Paired mutations in an antibody Fv modelled against a DUF4031 domain-containing protein

The target is a DUF4031 domain-containing protein: MSVYVDDAVVLWRGQRWAHMMADSLDELHAMAAQLGLPRRAFQNKTSGAHYDLTAALRENAIALGAVAISRHRDREQVRAVIRRAREQGRQGQPAATGAADSSCPR

The starting Fv, numbered sequentially along each chain, is: VH: QITLKESGPTLVKPTQTLTLTCTFSGFSLSTDDVWVSWIRQPPGKALEWLASIGSDDTTVNNPSLKSRLTVTKDTSKNQVVLTMTNMDPVDTATYYCARLDTDVDEGKLFDVWGQGTLVTVSS VL: DIQMTQSPSSLSTSVGDRVTITCRASQGISKPLAWYQQKPGKAPKLLIYAASNLQSGVASRFSGSGSGTDFTFTISSLQPEDVATYFCQQALMVQTTFGQGTKLEIK

Computed backbone of the complex, before any changes:
Amino acid sequence: MSVYVDDAVVLWRGQRWAHMMADSLDELHAMAAQLGLPRRAFQNKTSGAHYDLTAALRENAIALGAVAISRHRDREQVRAVIRRAREQGRQGQPAATGAADSSCPR
Amino acid sequence: QITLKESGPTLVKPTQTLTLTCTFSGFSLSTDDVWVSWIRQPPGKALEWLASIGSDDTTVNNPSLKSRLTVTKDTSKNQVVLTMTNMDPVDTATYYCARLDTDVDEGKLFDVWGQGTLVTVSS
Amino acid sequence: DIQMTQSPSSLSTSVGDRVTITCRASQGISKPLAWYQQKPGKAPKLLIYAASNLQSGVASRFSGSGSGTDFTFTISSLQPEDVATYFCQQALMVQTTFGQGTKLEIK
């Protein structure tokens, strides 16, 4: 069971951002807690259940054992990860999905 | 002015449960992106992190202490409570609560500490 | 668990001397490493964060360097008020660990 981070390529408010996803919500939330992210930073969107990480926090996640993934190198793995993240979002019921959209990168 | 202060018993018998309260002011665990952590230091020895609790009741406990630890908070009273079961003389230490700053670029830093309280475990 | 090993465990030197303390992580932690000063009977005080950044209000004679597994803390010219124990901290995760400390004394 693993936690995954994609490339930090989304520019928002002068920083580059990546997405953190996992094989399960429990693993996702456990890594987020270790990184010091508040639970309200959790994004339960149509793009899938995830946390947004700055480039610096992405490097910390990798040091903690998160698996770096890239759609240029690992397209099928990336698709599988995103599919699982979307299923986690549907099961988690997106009651608060609109609250974080204006304050976070896509 | 950010402050934290530990309170609770200073003498505990072996096998008893220790309950310590951290009372803080100058920040909010309900609205700020900070945590409160418990850290202990046996006399003359290294600091040992015990547990941390965040604004959303997320907790992280030291795995070497195997469920002996429970951390809870009461945000209306600005308090965090540590409970540690089955105390032993080796648990004799100064117990601190500290604010954990979790800023991404700076790391997980203890920027403000309480004065500490010595807890002696002895029959 | 990420263990932090400090060297030396104690050091005695003279006012004005350069002091160097090292800290090694059991695995790579990138840059989130902090240094604390602790005087007898007091809580620790944060001096350095992210390996090399000086905390506000800390004297410029204190500095830090390193990344990955090997980190160094330096006092460029020891002052009498610097007598203390110094600790490193892996600050990568909320589940944090500390070095065993270096007790610094003046001859």

All binding outcomes here are computed from predicted structures, and neither outcomes nor structures are measured.

Step 1 introduces heavy-chain p.Thr31Glu/p.Val60Asp. Thr31 grazes target Arg40, and Val60 grazes target Ala33 and Gln34. The pair is predicted to impair binding severely, and the starting design remains the baseline. No reliable complex is obtained, so the cause is uncertain, although a carboxylate at position 60 may be costly to bury.

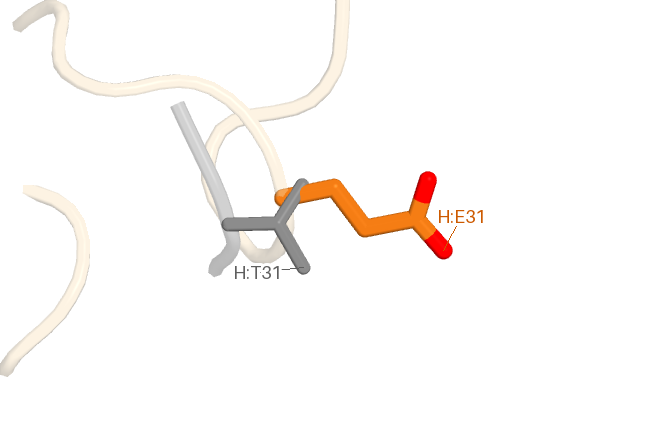
Heavy-chain p.Thr31Glu is overlaid on the baseline pose, with the old side chain gray and the new one orange; target residues, blue in other close-ups, are too distant to appear. Throughout, dashed lines are the polar contacts of just the one model drawn; a bond that most other predictions lack is treated as absent in the text.

Step 2 combines heavy-chain p.Thr58Ser with light-chain p.Gln95Glu. Thr58 lightly contacts target Ala33, while Gln95 hydrogen-bonds to target Gln34 through backbone and side chain. For this variant, predicted affinity declines sharply. Its placement is unresolved; glutamate adds charge and removes an amide donor, which may suit Gln34 poorly.

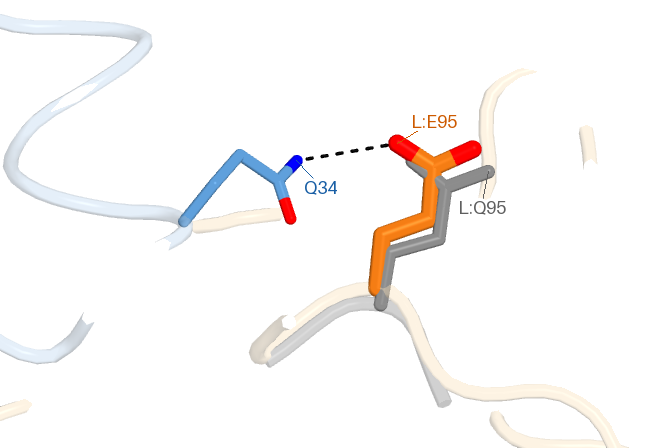
Light-chain p.Gln95Glu is shown with target Gln34.

Step 3 tests light-chain p.Met93Ile/p.Val94Tyr. Met93 rests against target Gln34 and Leu64, and Val94 holds Gln34 through packing and backbone hydrogen bonds. The mutant is classified by prediction as strongly affinity-reducing. No dependable binding mode emerges, perhaps because the bulky tyrosine displaces the hydrogen-bonded backbone.

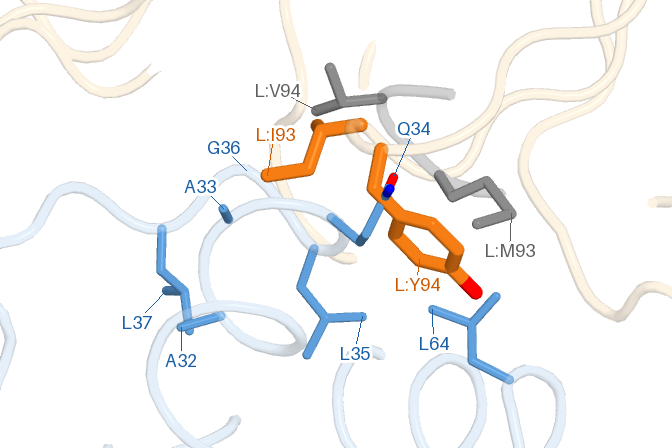
Light-chain p.Met93Ile/p.Val94Tyr is overlaid on the baseline pose near target Ala32 to Leu37 and Leu64.

Step 4 pairs heavy-chain p.Asp33Gln with light-chain p.Val94Leu. Asp33 forms a salt bridge with target Arg40, and Val94 engages target Gln34. The predicted affinity conferred by the pair trails far behind that of the baseline. The complex cannot be modelled reliably; either the lost charge or the longer side chain at position 94 could be responsible.

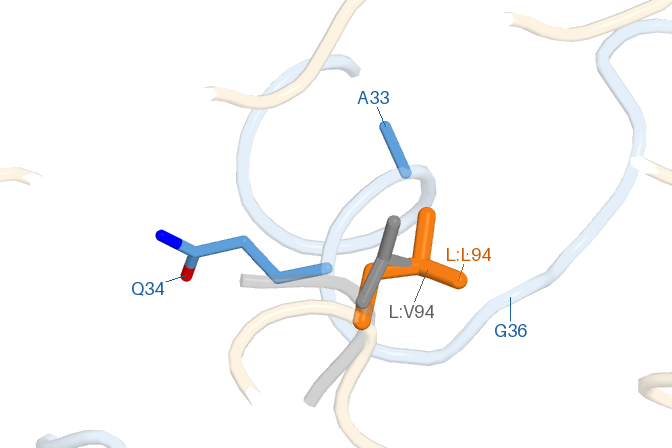
Light-chain p.Val94Leu is shown with target Ala33, Gln34 and Gly36.

Step 5 makes heavy-chain p.Asp33Pro/p.Trp35Arg, replacing the same salt-bridging aspartate and a tryptophan lying on target Ala33 and Gly36. With this variant, computed affinity is greatly decreased relative to the baseline. Its orientation is uncertain. Proline may distort CDR-H1, and arginine is probably a poor substitute for a broad ring against small residues.

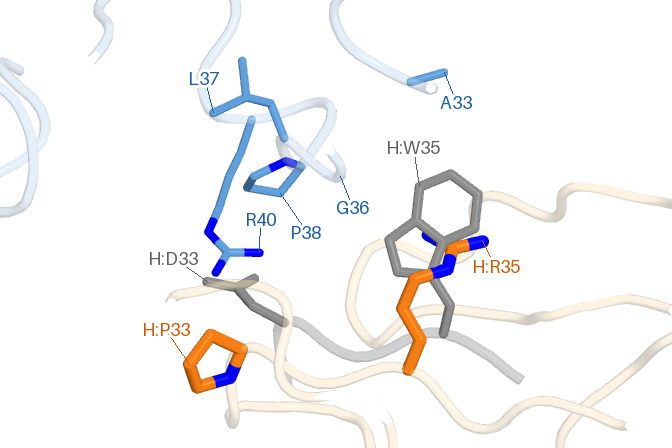
Heavy-chain p.Asp33Pro/p.Trp35Arg is shown with target Ala33, Gly36, Pro38 and Arg40.

Step 6 introduces heavy-chain p.Val60Leu/p.Val104His. Val60 only brushes target Ala33 and Gln34, and Val104 has no stable target contact. The pair is predicted to improve binding, and the variant becomes the baseline. Leu60 now packs against Ala33 and Gln34, and His104 against target Leu37 and Leu57. The larger side chains plausibly fill gaps, although their contributions cannot be separated.

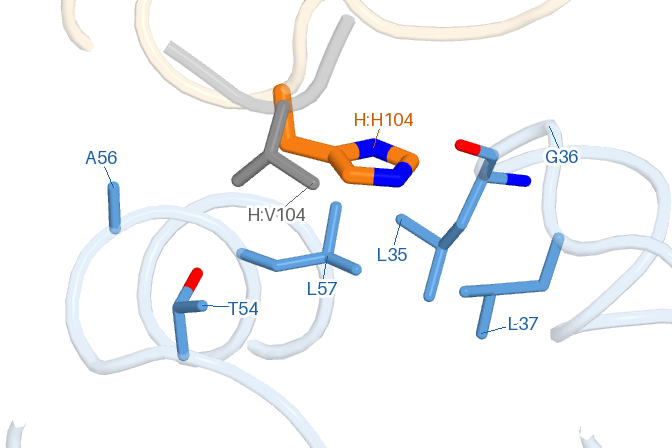
Heavy-chain p.Val104His is shown with target Leu35 to Leu37, Thr54, Ala56 and Leu57.

Step 7 tests light-chain p.Met93Gln/p.Gln95Ser. Met93 contacts target Gln34 and Leu64, and Gln95 hydrogen-bonds to Gln34. For this variant, predicted affinity improves, and both mutations join the baseline. Gln93 keeps the packing and adds a hydrogen bond to Gln34, while Ser95 preserves its predecessor's bonds. A better polar fit around Gln34 may explain the gain.

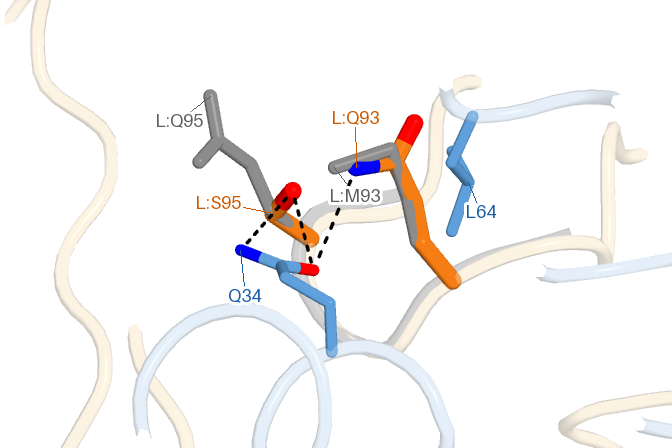
Light-chain p.Met93Gln/p.Gln95Ser is shown with target Gln34 and Leu64.

Step 8 combines heavy-chain p.Lys108Arg with light-chain p.Gln93Phe. Lys108 lies against target Leu35 and Gly36 and hydrogen-bonds to the Leu35 backbone; Gln93 engages target Gln34 and Leu64. The predicted classification is strongly affinity-reducing, so the baseline stands. Arg108 keeps only the hydrogen bond, and Phe93 leaves Gln34 to pack against target Leu35, Asn60, Ala63 and Leu64. Heavy-chain Asp105 gains a bond to target Gln15, but light-chain Leu92 loses Ala63 and Leu64, and light-chain Val94 loses a bond to Gln34. The ring may be crowding its CDR-L3 neighbours.

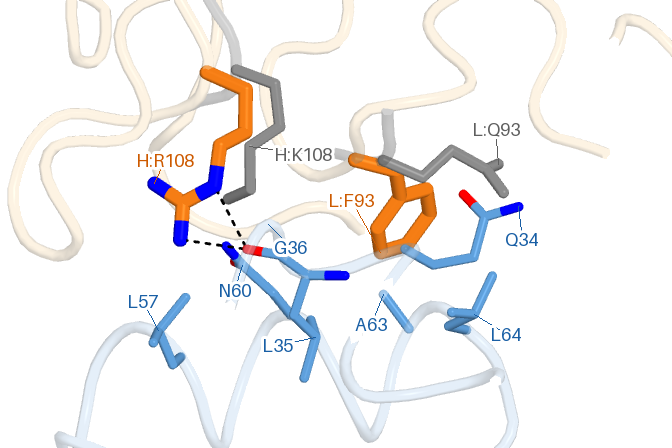
Heavy-chain p.Lys108Arg and light-chain p.Gln93Phe are shown with target Gln34, Leu35, Asn60, Ala63 and Leu64.

Step 9 pairs heavy-chain p.Trp35Phe with light-chain p.Ser95Glu. Trp35 covers target Ala33 and Gly36, and Ser95 hydrogen-bonds to target Gln34. The modelled affinity falls far short of the baseline's. Phe35 reaches only Gly36, whereas Glu95 retains the hydrogen bonds. Reduced ring coverage, a partly buried charge, or both may account for the loss.

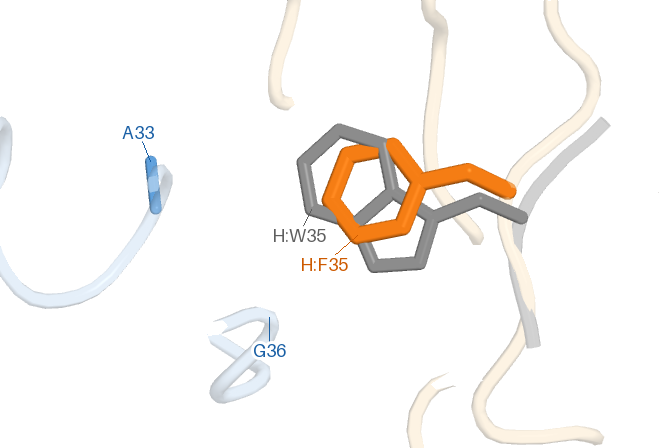
Heavy-chain p.Trp35Phe is shown with target Ala33 and Gly36.

Step 10 makes heavy-chain p.Ser55Asn/p.Asp56Tyr. Ser55 skims target Arg40; Asp56 contacts target Pro38 and Arg39 and hydrogen-bonds to the Arg39 backbone. Predicted affinity is decreased relative to the baseline. Asn55 makes only marginal contact, and Tyr56 lies against Arg39 and Arg40 without the backbone bond. That bond may be worth more than the new packing, which includes heavy-chain Asp33 against Pro38.

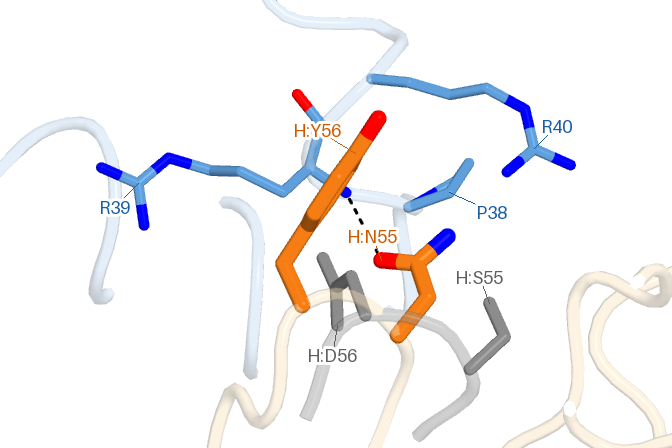
Heavy-chain p.Ser55Asn/p.Asp56Tyr is shown with target Pro38, Arg39 and Arg40.

Step 11 introduces light-chain p.Leu92Arg/p.Gln93Tyr. Leu92 sits on target Asn60, Ala63 and Leu64, and Gln93 spans target Gln34 and Leu64. The pair is expected to impair binding substantially. Arg92 hydrogen-bonds to Asn60 but gives up the other two residues, while Tyr93 moves onto target Leu35, Asn60 and Leu64 and bonds to the Asn60 backbone. Light-chain Val94 and Ser95 each lose part of their hydrogen bonding to Gln34, suggesting that the new contacts come at the expense of that anchor.

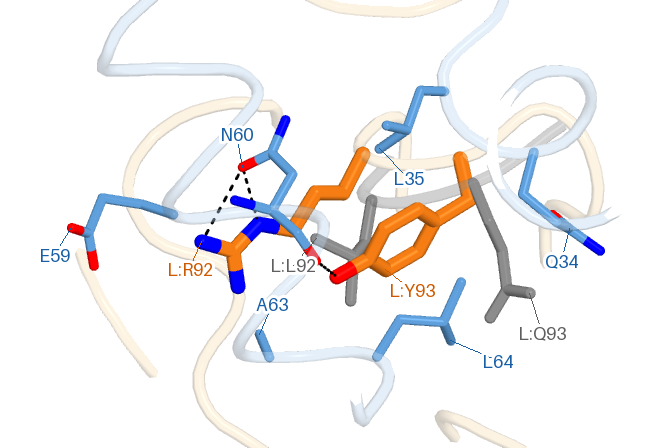
Light-chain p.Leu92Arg/p.Gln93Tyr is shown with target Gln34, Leu35, Asn60, Ala63 and Leu64.

Step 12 tests heavy-chain p.Ser55Asp/p.Lys108Met. Ser55 scarcely reaches target Arg40, and Lys108 donates a hydrogen bond to the target Leu35 backbone. For this variant, computed affinity declines. Asp55 gains a salt bridge with Arg40, and Met108 keeps the packing against target Leu35 and Gly36 but cannot donate the bond. The salt bridge apparently does not make up for it.

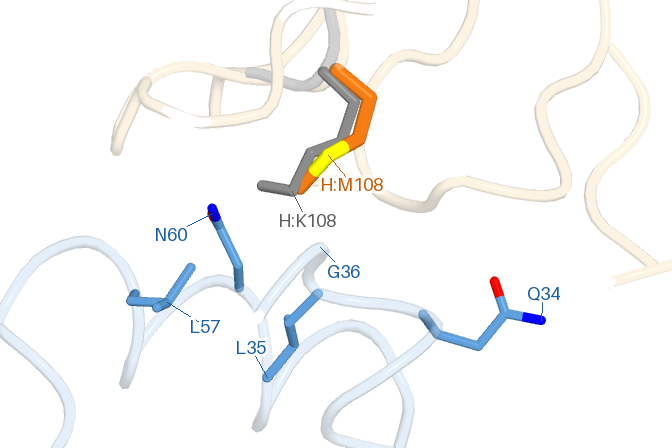
Heavy-chain p.Lys108Met is shown with target Gln34 to Gly36, Leu57 and Asn60.

Step 13 makes light-chain p.Leu92Gly/p.Val94Thr. Leu92 contacts the target helix at Asn60, Ala63 and Leu64, and Val94 holds target Gln34. The mutant is predicted to be strongly affinity-reducing. No trustworthy pose results. Glycine removes a hydrophobic side chain and may loosen the loop, while threonine adds polarity where valine packed.

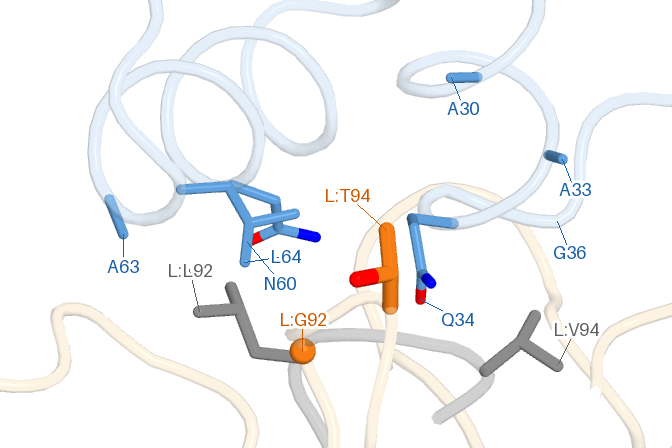
Light-chain p.Leu92Gly/p.Val94Thr is overlaid on the baseline pose near target Gln34, Asn60, Ala63 and Leu64.

Step 14 combines heavy-chain p.Trp35Tyr with light-chain p.Ser95Asn. Trp35 lies over target Ala33 and Gly36, and Ser95 bonds to target Gln34. The expected affinity trails the baseline's by a wide margin. Tyr35 merely grazes target Ala33, Gly36 and Leu37, and Asn95 keeps only its backbone bond. Both losses may contribute.

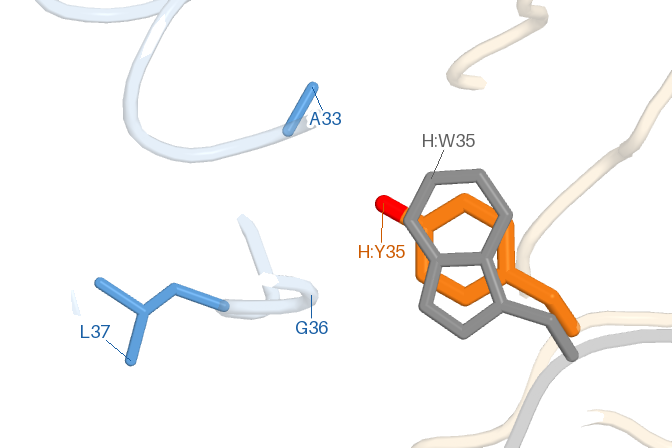
Heavy-chain p.Trp35Tyr is shown with target Ala33, Gly36 and Leu37.

Step 15 pairs heavy-chain p.Asp33Thr with light-chain p.Gln93Ile. Asp33 is salt-bridged to target Arg40, and Gln93 engages target Gln34 and Leu64. Predicted affinity is roughly matched to the baseline, which is retained. Thr33 makes no lasting contact, but heavy-chain Asp32 takes over the salt bridge and packs against target Pro38 and Arg40. Ile93 preserves the packing, although the hydrogen bond to Gln34 goes, as does one from light-chain Val94. The neighbouring aspartate may offset these losses.

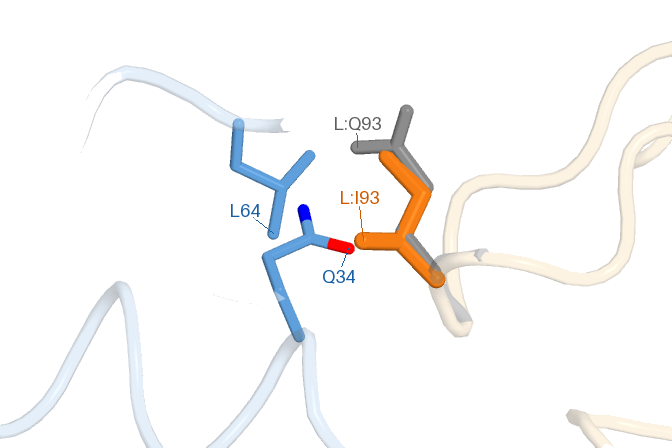
Light-chain p.Gln93Ile is shown with target Gln34 and Leu64.

Step 16 combines heavy-chain p.Asp105Ile with light-chain p.Val94Asn. Asp105 packs against target Thr54 and Leu57 and hydrogen-bonds to Thr54 and, through its backbone, target Asn60; Val94 holds target Gln34. The pair is predicted to impair binding greatly. Without a credible complex the reason is unclear, but either lost hydrogen bonding at 105 or lost nonpolar packing at 94 could matter.

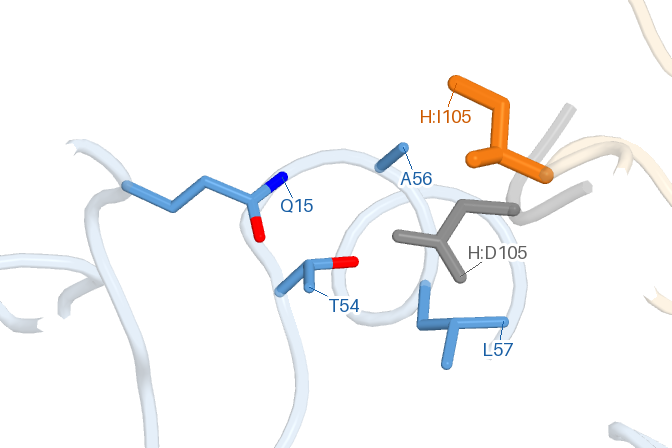
Heavy-chain p.Asp105Ile is overlaid on the baseline pose near target Gln15, Thr54, Ala56 and Leu57.

Step 17 tests heavy-chain p.His104Val/p.Lys108Arg. In the current baseline, His104 has no persistent target contact, and Lys108 touches target Leu35 and Gly36. For this variant, predicted affinity improves, and it becomes the baseline. The restored Val104 packs against target Gly36 and Leu57, while Arg108 keeps the Leu35 packing and backbone bond and adds a bond to target Asn60. Heavy-chain Trp35 gains a bond to the Gly36 backbone and heavy-chain Asp33 meets target Pro38, although light-chain Gln93 loses its bond to target Gln34. The guanidinium may help by bridging two target segments, which would implicate Phe93, or the combination, in step 8.

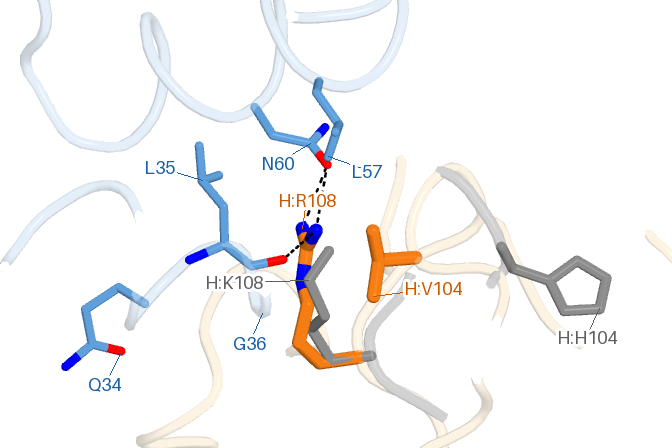
Heavy-chain p.His104Val/p.Lys108Arg is shown with target Gln34 to Gly36, Leu57 and Asn60.

Step 18 introduces heavy-chain p.Val104Asn/p.Asp105Asn. Val104 contacts target Gly36 and Leu57, and Asp105 hydrogen-bonds to target Thr54. The predicted classification is approximately affinity-neutral, and the baseline is kept. Asn104 has no consistent contact, and Asn105 touches Thr54 without the bond. Heavy-chain Thr102 now packs against Gly36 and light-chain Gln93 regains its bond to target Gln34, which may compensate.

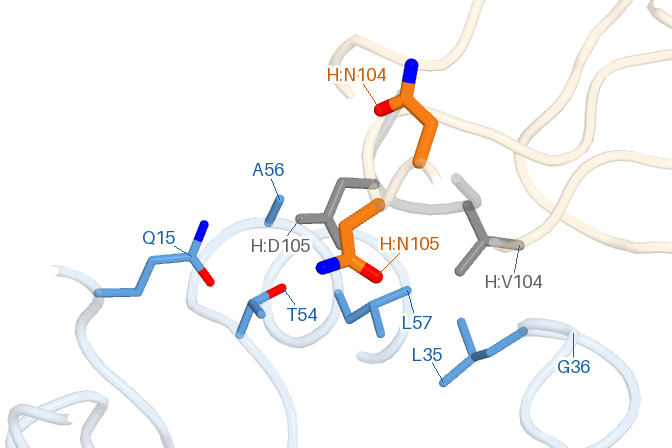
Heavy-chain p.Val104Asn/p.Asp105Asn is shown with target Gln15, Gly36, Thr54 and Leu57.

The best design is that of step 17, carrying heavy-chain p.Val60Leu/p.Lys108Arg and light-chain p.Met93Gln/p.Gln95Ser. It has a confidently modelled interface and is predicted to bind far better than the starting Fv. Its sequence is: VH: QITLKESGPTLVKPTQTLTLTCTFSGFSLSTDDVWVSWIRQPPGKALEWLASIGSDDTTLNNPSLKSRLTVTKDTSKNQVVLTMTNMDPVDTATYYCARLDTDVDEGRLFDVWGQGTLVTVSS VL: DIQMTQSPSSLSTSVGDRVTITCRASQGISKPLAWYQQKPGKAPKLLIYAASNLQSGVASRFSGSGSGTDFTFTISSLQPEDVATYFCQQALQVSTTFGQGTKLEIK

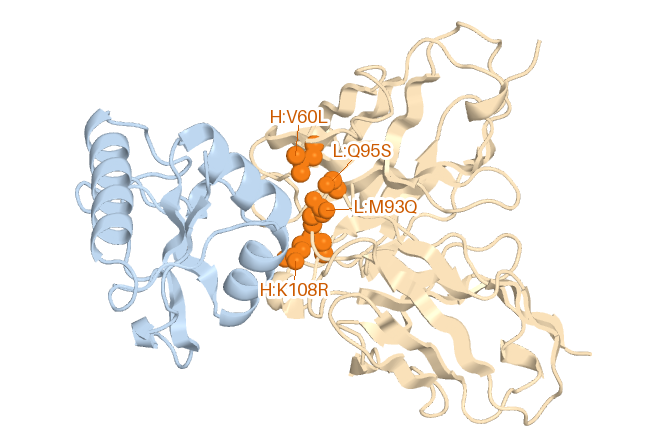
The final complex is shown with the target pale blue, the Fv pale orange and side chains differing from the start as orange spheres.

The predictions favor a CDR-L3 that holds target Gln34 while packing against the helix bearing Asn60, Ala63 and Leu64, although paired mutations make each positional preference an inference. In the light chain, this means hydrophobic Leu92, a non-aromatic residue such as glutamine or isoleucine at 93, compact Val94 with its backbone bonds intact, and a neutral hydrogen-bonding residue at 95, preferably serine.

In the heavy chain, they favor the broad Trp35 ring over target Ala33 and Gly36, Leu60 against target Ala33 and Gln34, and a donor at 108, preferably arginine, linking target Leu35 and Asn60. Acidic side chains suit the target's basic stretch, with heavy-chain Asp56 at the Arg39 backbone and Asp33 or Asp32 facing Arg40. Heavy-chain Val104 and Asp105 add contacts but tolerate joint replacement by asparagine. The predictions argue against replacing heavy-chain Trp35 or light-chain Leu92 or Val94, placing aromatic rings at light-chain 93, using glutamate or asparagine at light-chain 95, and trading hydrogen bonds to the target backbone for new side-chain contacts.